Client: The target is a DUF1428 domain-containing protein from Alphaproteobacteria, with this sequence: MTCITGFVGAVPTGNRQAFIEHARLAAEGFRDHGLSDAVECWGEDVPDGKVTSFPLAVQARPDETVIFSWYRWPSKAAQDEGMRRAMEDPRLNAGTNPMPFDGQRVIWGSFEPLFEVGAPQAGGYFDGFVIPVPRDKREAFRAFASACDPIFVEHGAVWIVEAWELEVPDGKLTDFRRAVAATPDEAIVFSWVQWPDATVRGAANARVMDDPRMAALDCPFDMKRVIWGGFSPVIQT

The starting minibinder is: GPSELEKRFLKFLRENSDSDDDDDDFEELVKNNLSELVAQFKKKEGLNPKELSELFQIVFFDQPLIYR

This is the structural model for those sequences.
């Protein structure tokens, strides 16, 4: 089963090009270690929040931009082996490929696709989500996604993935669990919606909010703790 | 505070670097040789999957802590 490594971080806004070069070299190196593909996205429309938000999740400073990124692997075992090998690859050393951002504020984890519709397209625009869902509501969440995501597709979405937690590490400063105030009884969902472009995304989000089928859905999670934002892909391999 | 794996790894780096306790020399030597030092550490220690995931975070995301 496909495994997804999800990443969220904060990059000084002036380091955008350095981030792209760092991310490109990283993706190339990981491909030699079994990575299927990588997407790195630069924050464009990322709301500030009071309780939860992407900026709070990664302690973003006013001069930093949130990134939302993922790697895909053929399996969890492939991810684990690839990560094992990557630690020994000198091309991926900090001396060779330095990070133009604070790595200690990166949050990451492993996820498996629970529901997927459509297929990736080059370019476009992404909405990214992180969601705390009660562990005993995994099938209720699958049912919710299977009802909700086709409505997004009707309004122009081209690819949607809802990925359920496999492994979410504790971080020193922050992590995915703190990002959404998850309780021990909750799993993390890492999700994205791809749109053809930001204009379609903007129009569709307005229409989806007004779609009466959305109001009829039985939502199995606390909407108030969901974090989300709009992002432009800067790496797609 | 540092985890047990982190303490073991930092100790290994200090014992297997050729620096003379100069913090600048230690940092530079680790930066230039981290991949080889990690390979040696993993071979010596026989790490379980949880420890390997933690080492990944240390190596790729927590590097400032390696240097002190």
């Amino acid at each position: 089963m496909t495994c997804i490594t999800g990443f969220v971080g904060a990059v000084p806004t002036g380091n955008r090009q350095a981030f792209i070069e760092h991310a490109r070299l990283a993706a190339e190196g990981f491909r030699d270690h079994g990575l299927s593909d990588a997407v790195e996205c630069w924050g464009e429309d990322v709301p500030d929040g009071k309780v939860t938000s992407f900026p709070l999740a990664v302690q973003a400073r006013p001069d930093e931009t949130v990134i939302f990124s993922w790697y895909r692997w053929p399996s969890k075992a492939a991810q684990d082996e690839g990560m094992r090998r990557a630690m020994e690859d000198p091309r991926l050393n900090a001396g060779t490929n330095p990070m133009p951002f604070d790595g200690q504020r990166v949050i990451w984890g492993s996820f498996e696709p629970l529901f997927e519709v459509g297929a990736p397209q080059a370019g476009g625009y992404f909405d990214g989500f992180v969601i705390p869902v009660p562990r005993d509501k995994r099938e209720a969440f699958r049912a919710f996604a299977s009802a909700c995501d086709p409505i997004f597709v009707e309004h122009g979405a081209v690819w949607i993935v809802e990925a359920w937690e496999l492994e979410v590490p504790d971080g020193k400063l922050t992590d995915f669990r703190r990002a959404v105030a998850a309780t021990p009884d909750e799993a993390i969902v890492f999700s994205w919606v791809q749109w053809p472009d930001a204009t379609v995304r903007g129009a569709a989000n307005a229409r989806v909010m007004d779609d009466p089928r959305m109001a009829a859905l039985d939502c199995p999670f606390d909407m108030k703790r969901v974090i989300w934002g709009g992002f432009s892909p800067v790496i797609q391999t | 505070g540092p985890s047990e794996l982190e303490k073991r790894f930092l100790k290994f780096l200090r014992e297997n670097s050729d620096s003379d306790d100069d913090d600048d020399d230690f940092e530079e030597l680790v930066k230039n040789n981290l991949s080889e030092l990690v390979a040696q550490f993993k071979k010596k220690e026989g790490l379980n999957p949880k420890e390997l995931s933690e080492l990944f975070q240390i190596v790729f995301f927590d590097q400032p802590l390696i240097y002190r």

Consultant: All the structures and binding changes here are computational predictions, with no measurement to confirm them.

Client: What does E4D do in the binder's first helix?

Consultant: It is predicted to be neutral, so the starting design remains our reference, the best design so far. The edit shortens an acidic side chain, and neither version makes lasting contact with the target.

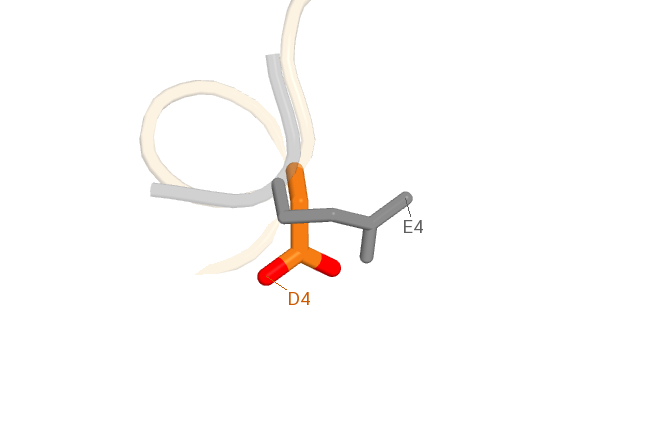
E4D has no target residue near enough to draw; close-ups show the old side chain in gray, the new in orange and target residues in blue. Dashes in these pictures mark polar contacts in a single prediction; the text goes by what most predictions agree on, which may be fewer bonds.

Client: And K42L, in helix 2?

Consultant: Predicted affinity increases greatly, and this design becomes the reference. Lys42 makes a salt bridge with target Glu88 and a hydrogen bond to the backbone of target Arg84. Leucine gives up both and rests against Glu88, while binder Ser53 and Phe61 gain packing on target Trp108 and Met99, respectively. Charged side chains have hydrocarbon stems, and covering one with leucine may be worth more here than polar bonds that compete with water.

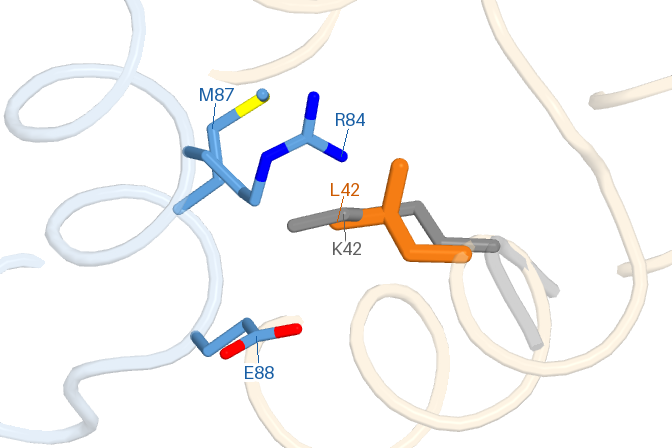
K42L is shown with target Arg84, Met87 and Glu88.

Client: What about L52R, in helix 3?

Consultant: That design is predicted to bind more weakly, so Leu52 stays. Leucine lies against target Asp80, Arg84 and Met87, whereas arginine only grazes Met87. Lost packing is the likely cost, and no salt bridge with Asp80 forms to offset it.

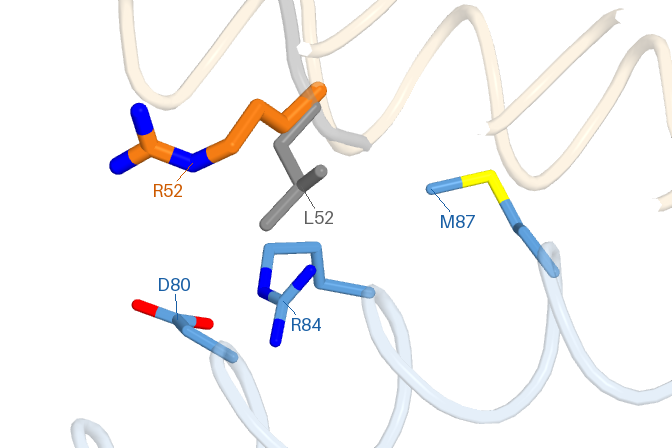
L52R appears with target Asp80, Arg84 and Met87.

Client: How does L52I compare?

Consultant: Predicted affinity is about the same as for the reference, which is kept. Isoleucine retains only the packing on target Arg84, but a nonpolar side chain of leucine's size seems adequate here.

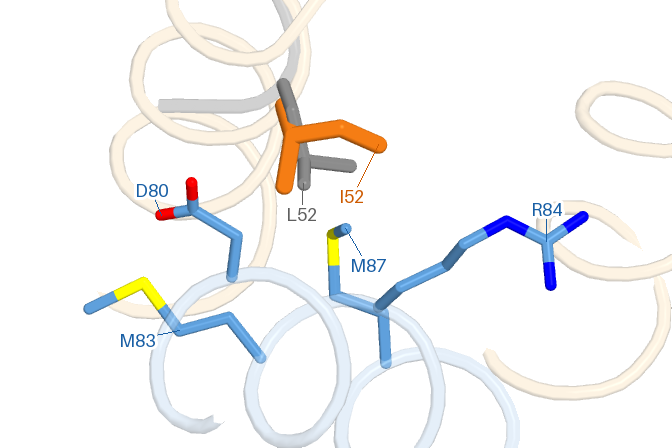
L52I is drawn with target Asp80, Met83, Arg84 and Met87.

Client: What happens with K31L in helix 2, plus S53R and F60I in helix 3?

Consultant: The modelled interface deteriorates, and none of these edits is kept. Binder Leu31 packs against target Gly95. Arg53 replaces serine's hydrogen bond to target Glu167 with a salt bridge, but brings its positive charge near target Lys76. Phe60 sits against target Ala86, Met87 and Leu92, while the smaller isoleucine makes only glancing contacts. Binder Phe61 also loses its backbone hydrogen bond to target Gln104. Repulsion or lost packing could be responsible, but this design cannot separate them.

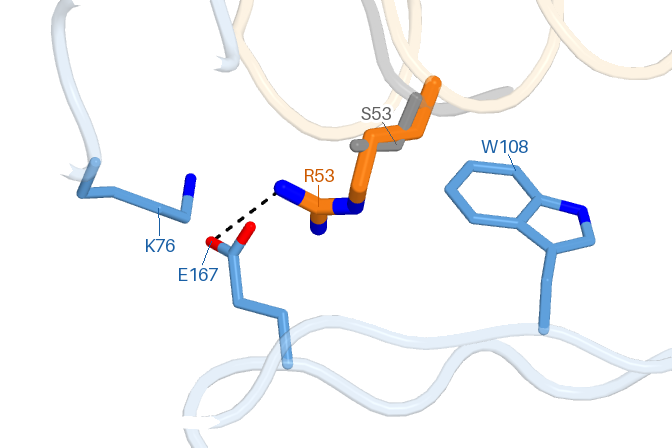
S53R is shown with target Lys76, Trp108 and Glu167.

Client: And K31T with L37Y, both in helix 2?

Consultant: The pair is computed to be favorable and joins the reference. Where Lys31 only brushes the target, threonine packs against target Ala94 and forms a backbone-to-backbone hydrogen bond with Gly95. Binder Asn32 and Ser35 also gain hydrogen bonds to Asn93 in the same target loop. Position 37 makes no lasting contact either way. A better fit to the loop is a plausible explanation, though Tyr37 could contribute indirectly.

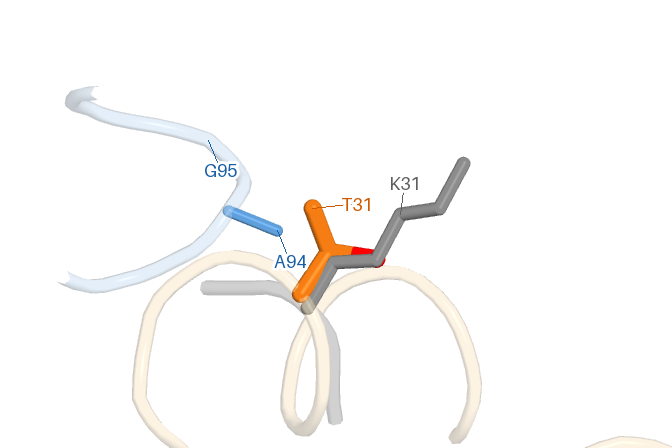
K31T appears with target Ala94 and Gly95.

Client: How do P49S, L65I and I66L fare in helix 3?

Consultant: This design is predicted to bind more tightly, and all three edits are carried forward. Proline has no hydrogen-bond donor, whereas serine can both donate and accept, and Ser49 bonds to target Lys76 and Asp80. Ile65 largely gives up leucine's contacts with target Gln104 and Lys172, while binder Pro64 settles against Gln104. Position 66 has no steady target partner before or after. The new polar bonds may explain the gain, but P49S is not tested alone.

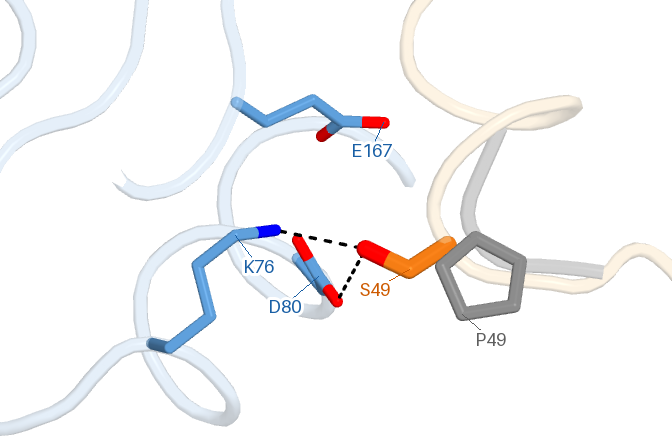
P49S is drawn with target Lys76, Asp80 and Glu167.

Client: What about L29I in helix 2, L52I, and R68Q at the binder's C-terminus?

Consultant: Predicted affinity decreases, so the reference stands. Positions 29 and 68 make no persistent target contact, and Ile52 again packs only on target Arg84. Hydrogen bonds also rearrange, with binder Thr31 losing target Gly95 and binder Ser35 losing target Asn93, although others form. Since L52I alone is neutral in the earlier reference, the other edits or the combination may matter, but the contacts do not settle it.

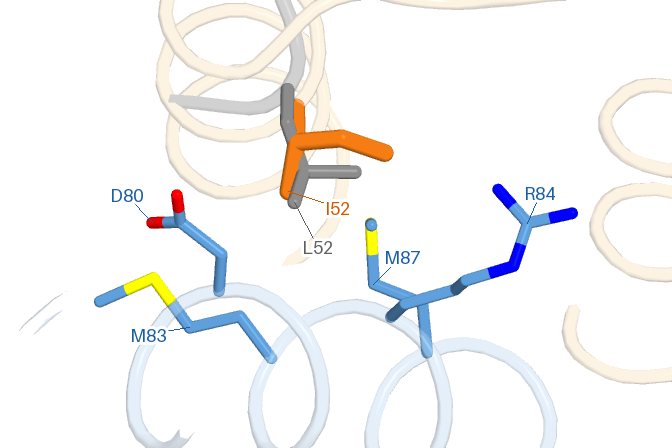
L52I is shown with target Asp80, Met83, Arg84 and Met87.

Client: And L10I in helix 1 with V38S in helix 2?

Consultant: Together they are predicted to be deleterious and are dropped. Neither residue at position 10 holds a target contact. Ser38 still meets target Met87, as valine does, but a small hydroxyl side chain is probably a poorer partner for methionine. Binder Thr31 and Asn32 also lose their hydrogen bonds to the target loop. Either edit could contribute.

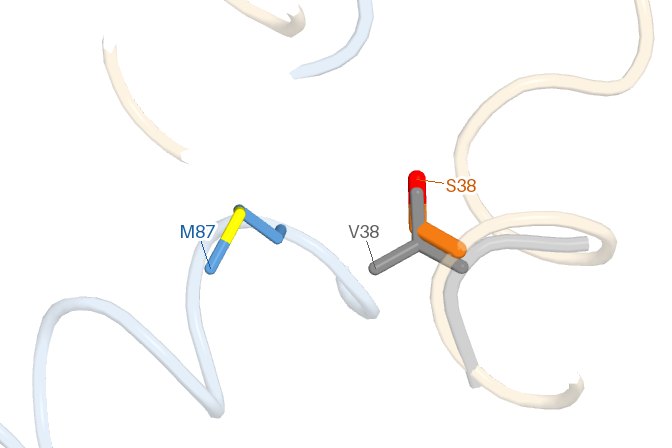
V38S appears beside target Met87.

Client: What comes of L42Y in helix 2 with F56I and F60L in helix 3?

Consultant: The modelled interface deteriorates sharply, leaving the reference in place. Each position loses a target partner: Tyr42 keeps Arg84 but loses Glu88, Ile56 keeps Met83, Met87 and Trp108 but loses Phe30, and Leu60 loses Leu92. The two smaller side chains seem to lack phenylalanine's reach across this hydrophobic surface, though the tyrosine may share the blame.

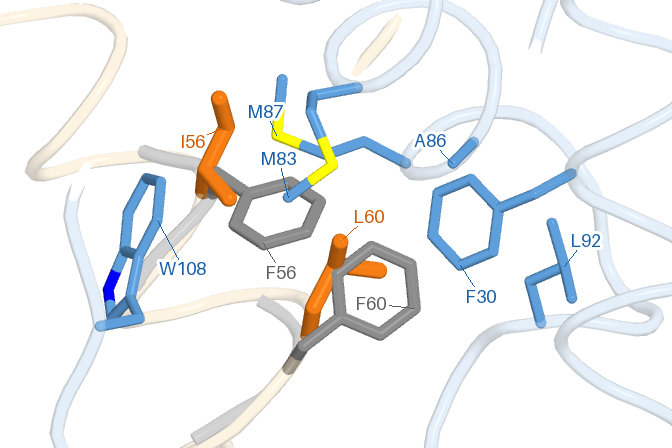
F60L and F56I are drawn with target Phe30, Met83, Ala86, Met87, Leu92 and Trp108.

Client: What does L52I do alone in the current reference?

Consultant: It is predicted to be neutral, and Leu52 is retained. Isoleucine packs against target Arg84 and Met87 but loses Asp80, while binder Asp62 gains a hydrogen bond to target Gln104. This suggests that the decline with L29I and R68Q requires at least one of those two edits.

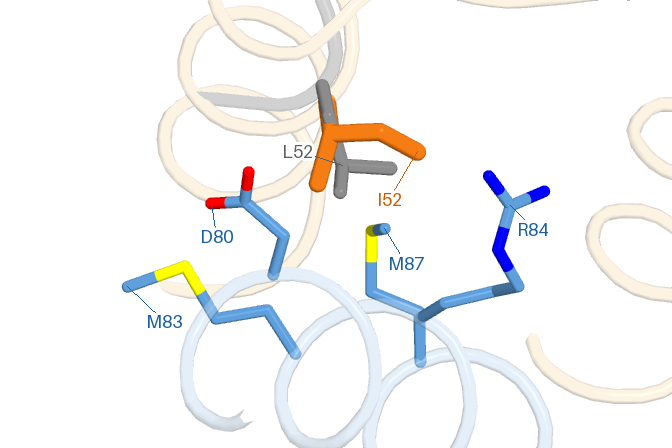
L52I appears with target Asp80, Met83, Arg84 and Met87.

Client: How about F56W, F60I and F61W, all in helix 3?

Consultant: The design is predicted to bind much more weakly and is set aside. Both tryptophans keep the phenylalanines' partners, with Trp56 adding target Ala86 and Trp61 adding target Phe101. Ile60, however, leaves target Ala86, Met87 and Leu92 and merely skims Met99. Binder Gln57 also loses its hydrogen bond to the backbone of target Asp170. The larger rings may disturb the fit, or may simply fail to make up for losing Phe60.

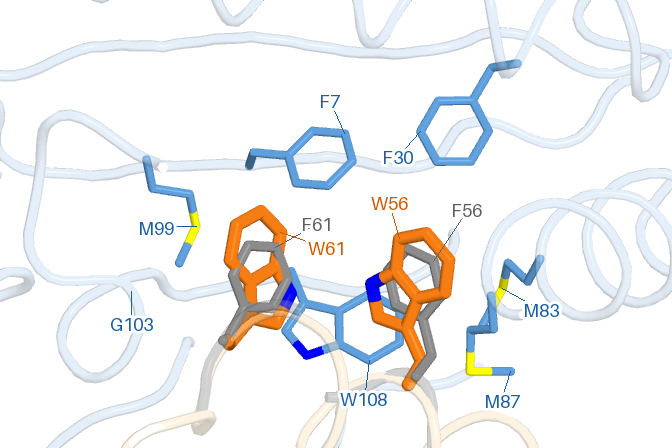
F61W and F56W are shown with target Phe7, Phe30, Met83, Met87, Met99, Gly103 and Trp108.

Client: And E6K in helix 1, with F60L and Q63R in helix 3?

Consultant: That combination is computed to be strongly unfavorable, so it is not adopted. Reversing the charge of binder Glu6 removes its salt bridge with target Lys172. Leu60 keeps only target Met87, while Arg63 packs on target Ala94, which glutamine hardly reaches. The lost salt bridge and reduced hydrophobic contact are both plausible causes. Every design replacing Phe60 has fared worse, though always with other edits present.

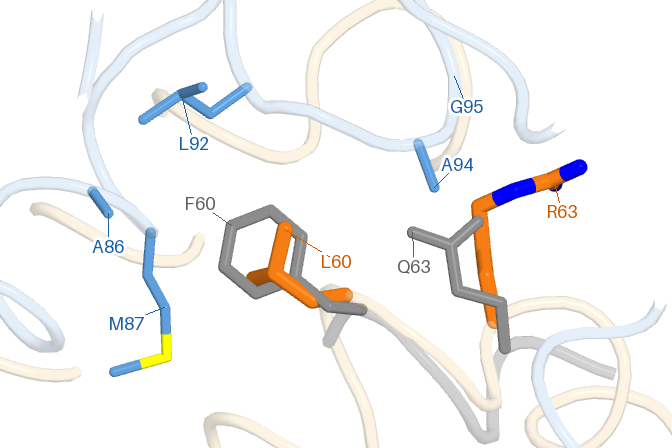
F60L and Q63R appear with target Ala86, Met87, Leu92, Ala94 and Gly95.

Client: What does L42H do by itself?

Consultant: Predicted affinity decreases steeply, and Leu42 stays. Histidine keeps the packing on target Arg84 and Glu88 and even adds a hydrogen bond to Glu88, but binder Thr31, Asn32 and Ser35 lose backbone hydrogen bonds with the target loop. Lysine and histidine both make polar bonds here and both trail leucine, which suggests that nonpolar character and shape matter more.

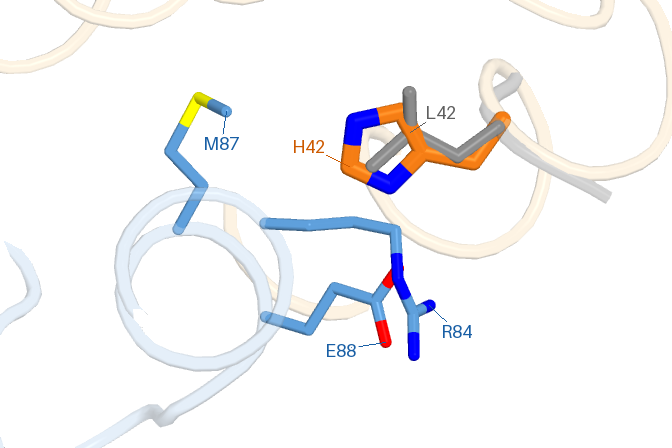
L42H is drawn with target Arg84, Met87 and Glu88.

Client: And V38S on its own?

Consultant: It is predicted to be highly deleterious, so the reference keeps Val38. Serine now scarcely reaches target Met87, and binder Thr31 and Asn32 again lose their hydrogen bonds to the loop. Binder Leu42 picks up contact with Met87, apparently without replacing valine's nonpolar cover. Why the penalty is milder alongside L10I is unclear, although serine stays better packed in that design.

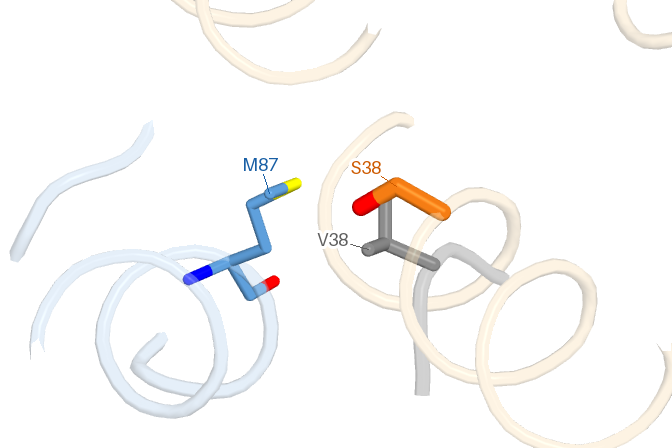
V38S is shown with target Met87.

Client: What about F56M, in helix 3?

Consultant: The modelled interface deteriorates greatly, and the edit is not kept. Methionine preserves packing on target Met83, Met87 and Trp108 but, like isoleucine, loses Phe30. Binder Phe60 picks up that contact, while hydrogen bonds to the target loop are lost. Hydrophobicity alone appears insufficient at position 56, where a rigid, flat ring probably fits better than a flexible chain.

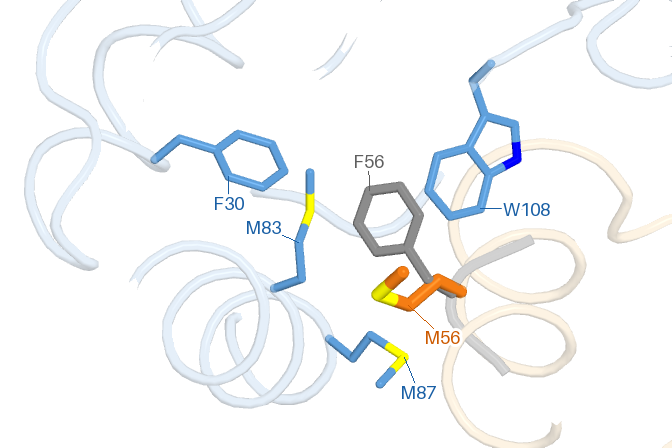
F56M appears with target Phe30, Met83, Met87 and Trp108.

Client: Which design is best overall?

Consultant: The one carrying K31T, L37Y, K42L, P49S, L65I and I66L. It is predicted to bind much more tightly than the start, with a confidently modelled interface. Its sequence is: GPSELEKRFLKFLRENSDSDDDDDDFEELVTNNLSEYVAQFLKKEGLNSKELSELFQIVFFDQPILYR

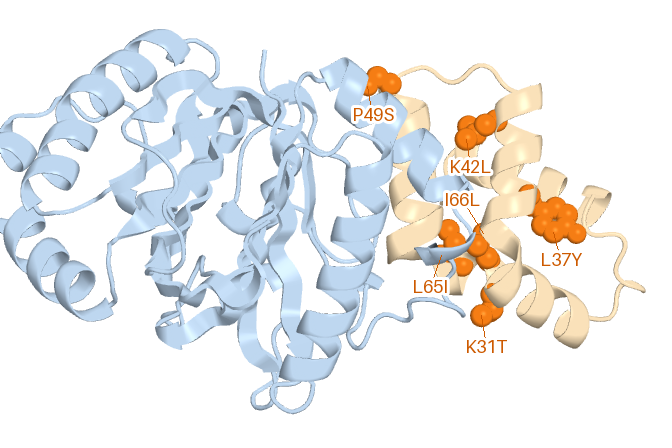
The final complex shows the target in pale blue and the binder in pale orange, with side chains that differ from the start as orange spheres.

Client: So what does this target want from a binder?

Consultant: The predictions favor a hydrophobic center around target Met87, covered by binder Val38, Leu52, Leu55, Phe56, Val59 and Phe60. Beside it, binder Phe61 lies against target Phe7, Met99, Val106 and Trp108. Single edits support phenylalanine at 56, valine at 38, leucine at 42, and leucine or isoleucine at 52. The case for phenylalanine at 60, and more tentatively at 61, rests on combined edits.

Around that center, the favored design makes polar contacts. Binder Thr31, Asn32 and Ser35 hold the target loop at Asn93 and Gly95, Ser49 bonds to target Lys76 and Asp80, Ser53 to target Glu167, and Gln57 to target Trp108 and Asp170, while Glu6 pairs with target Lys172. None of these is tested in isolation.

The predictions argue against putting polar or charged side chains at binder positions 38, 42 and 52, and against trading the central aromatic rings for nonaromatic chains. They favor keeping that nonpolar fit even when a replacement offers an extra hydrogen bond or salt bridge.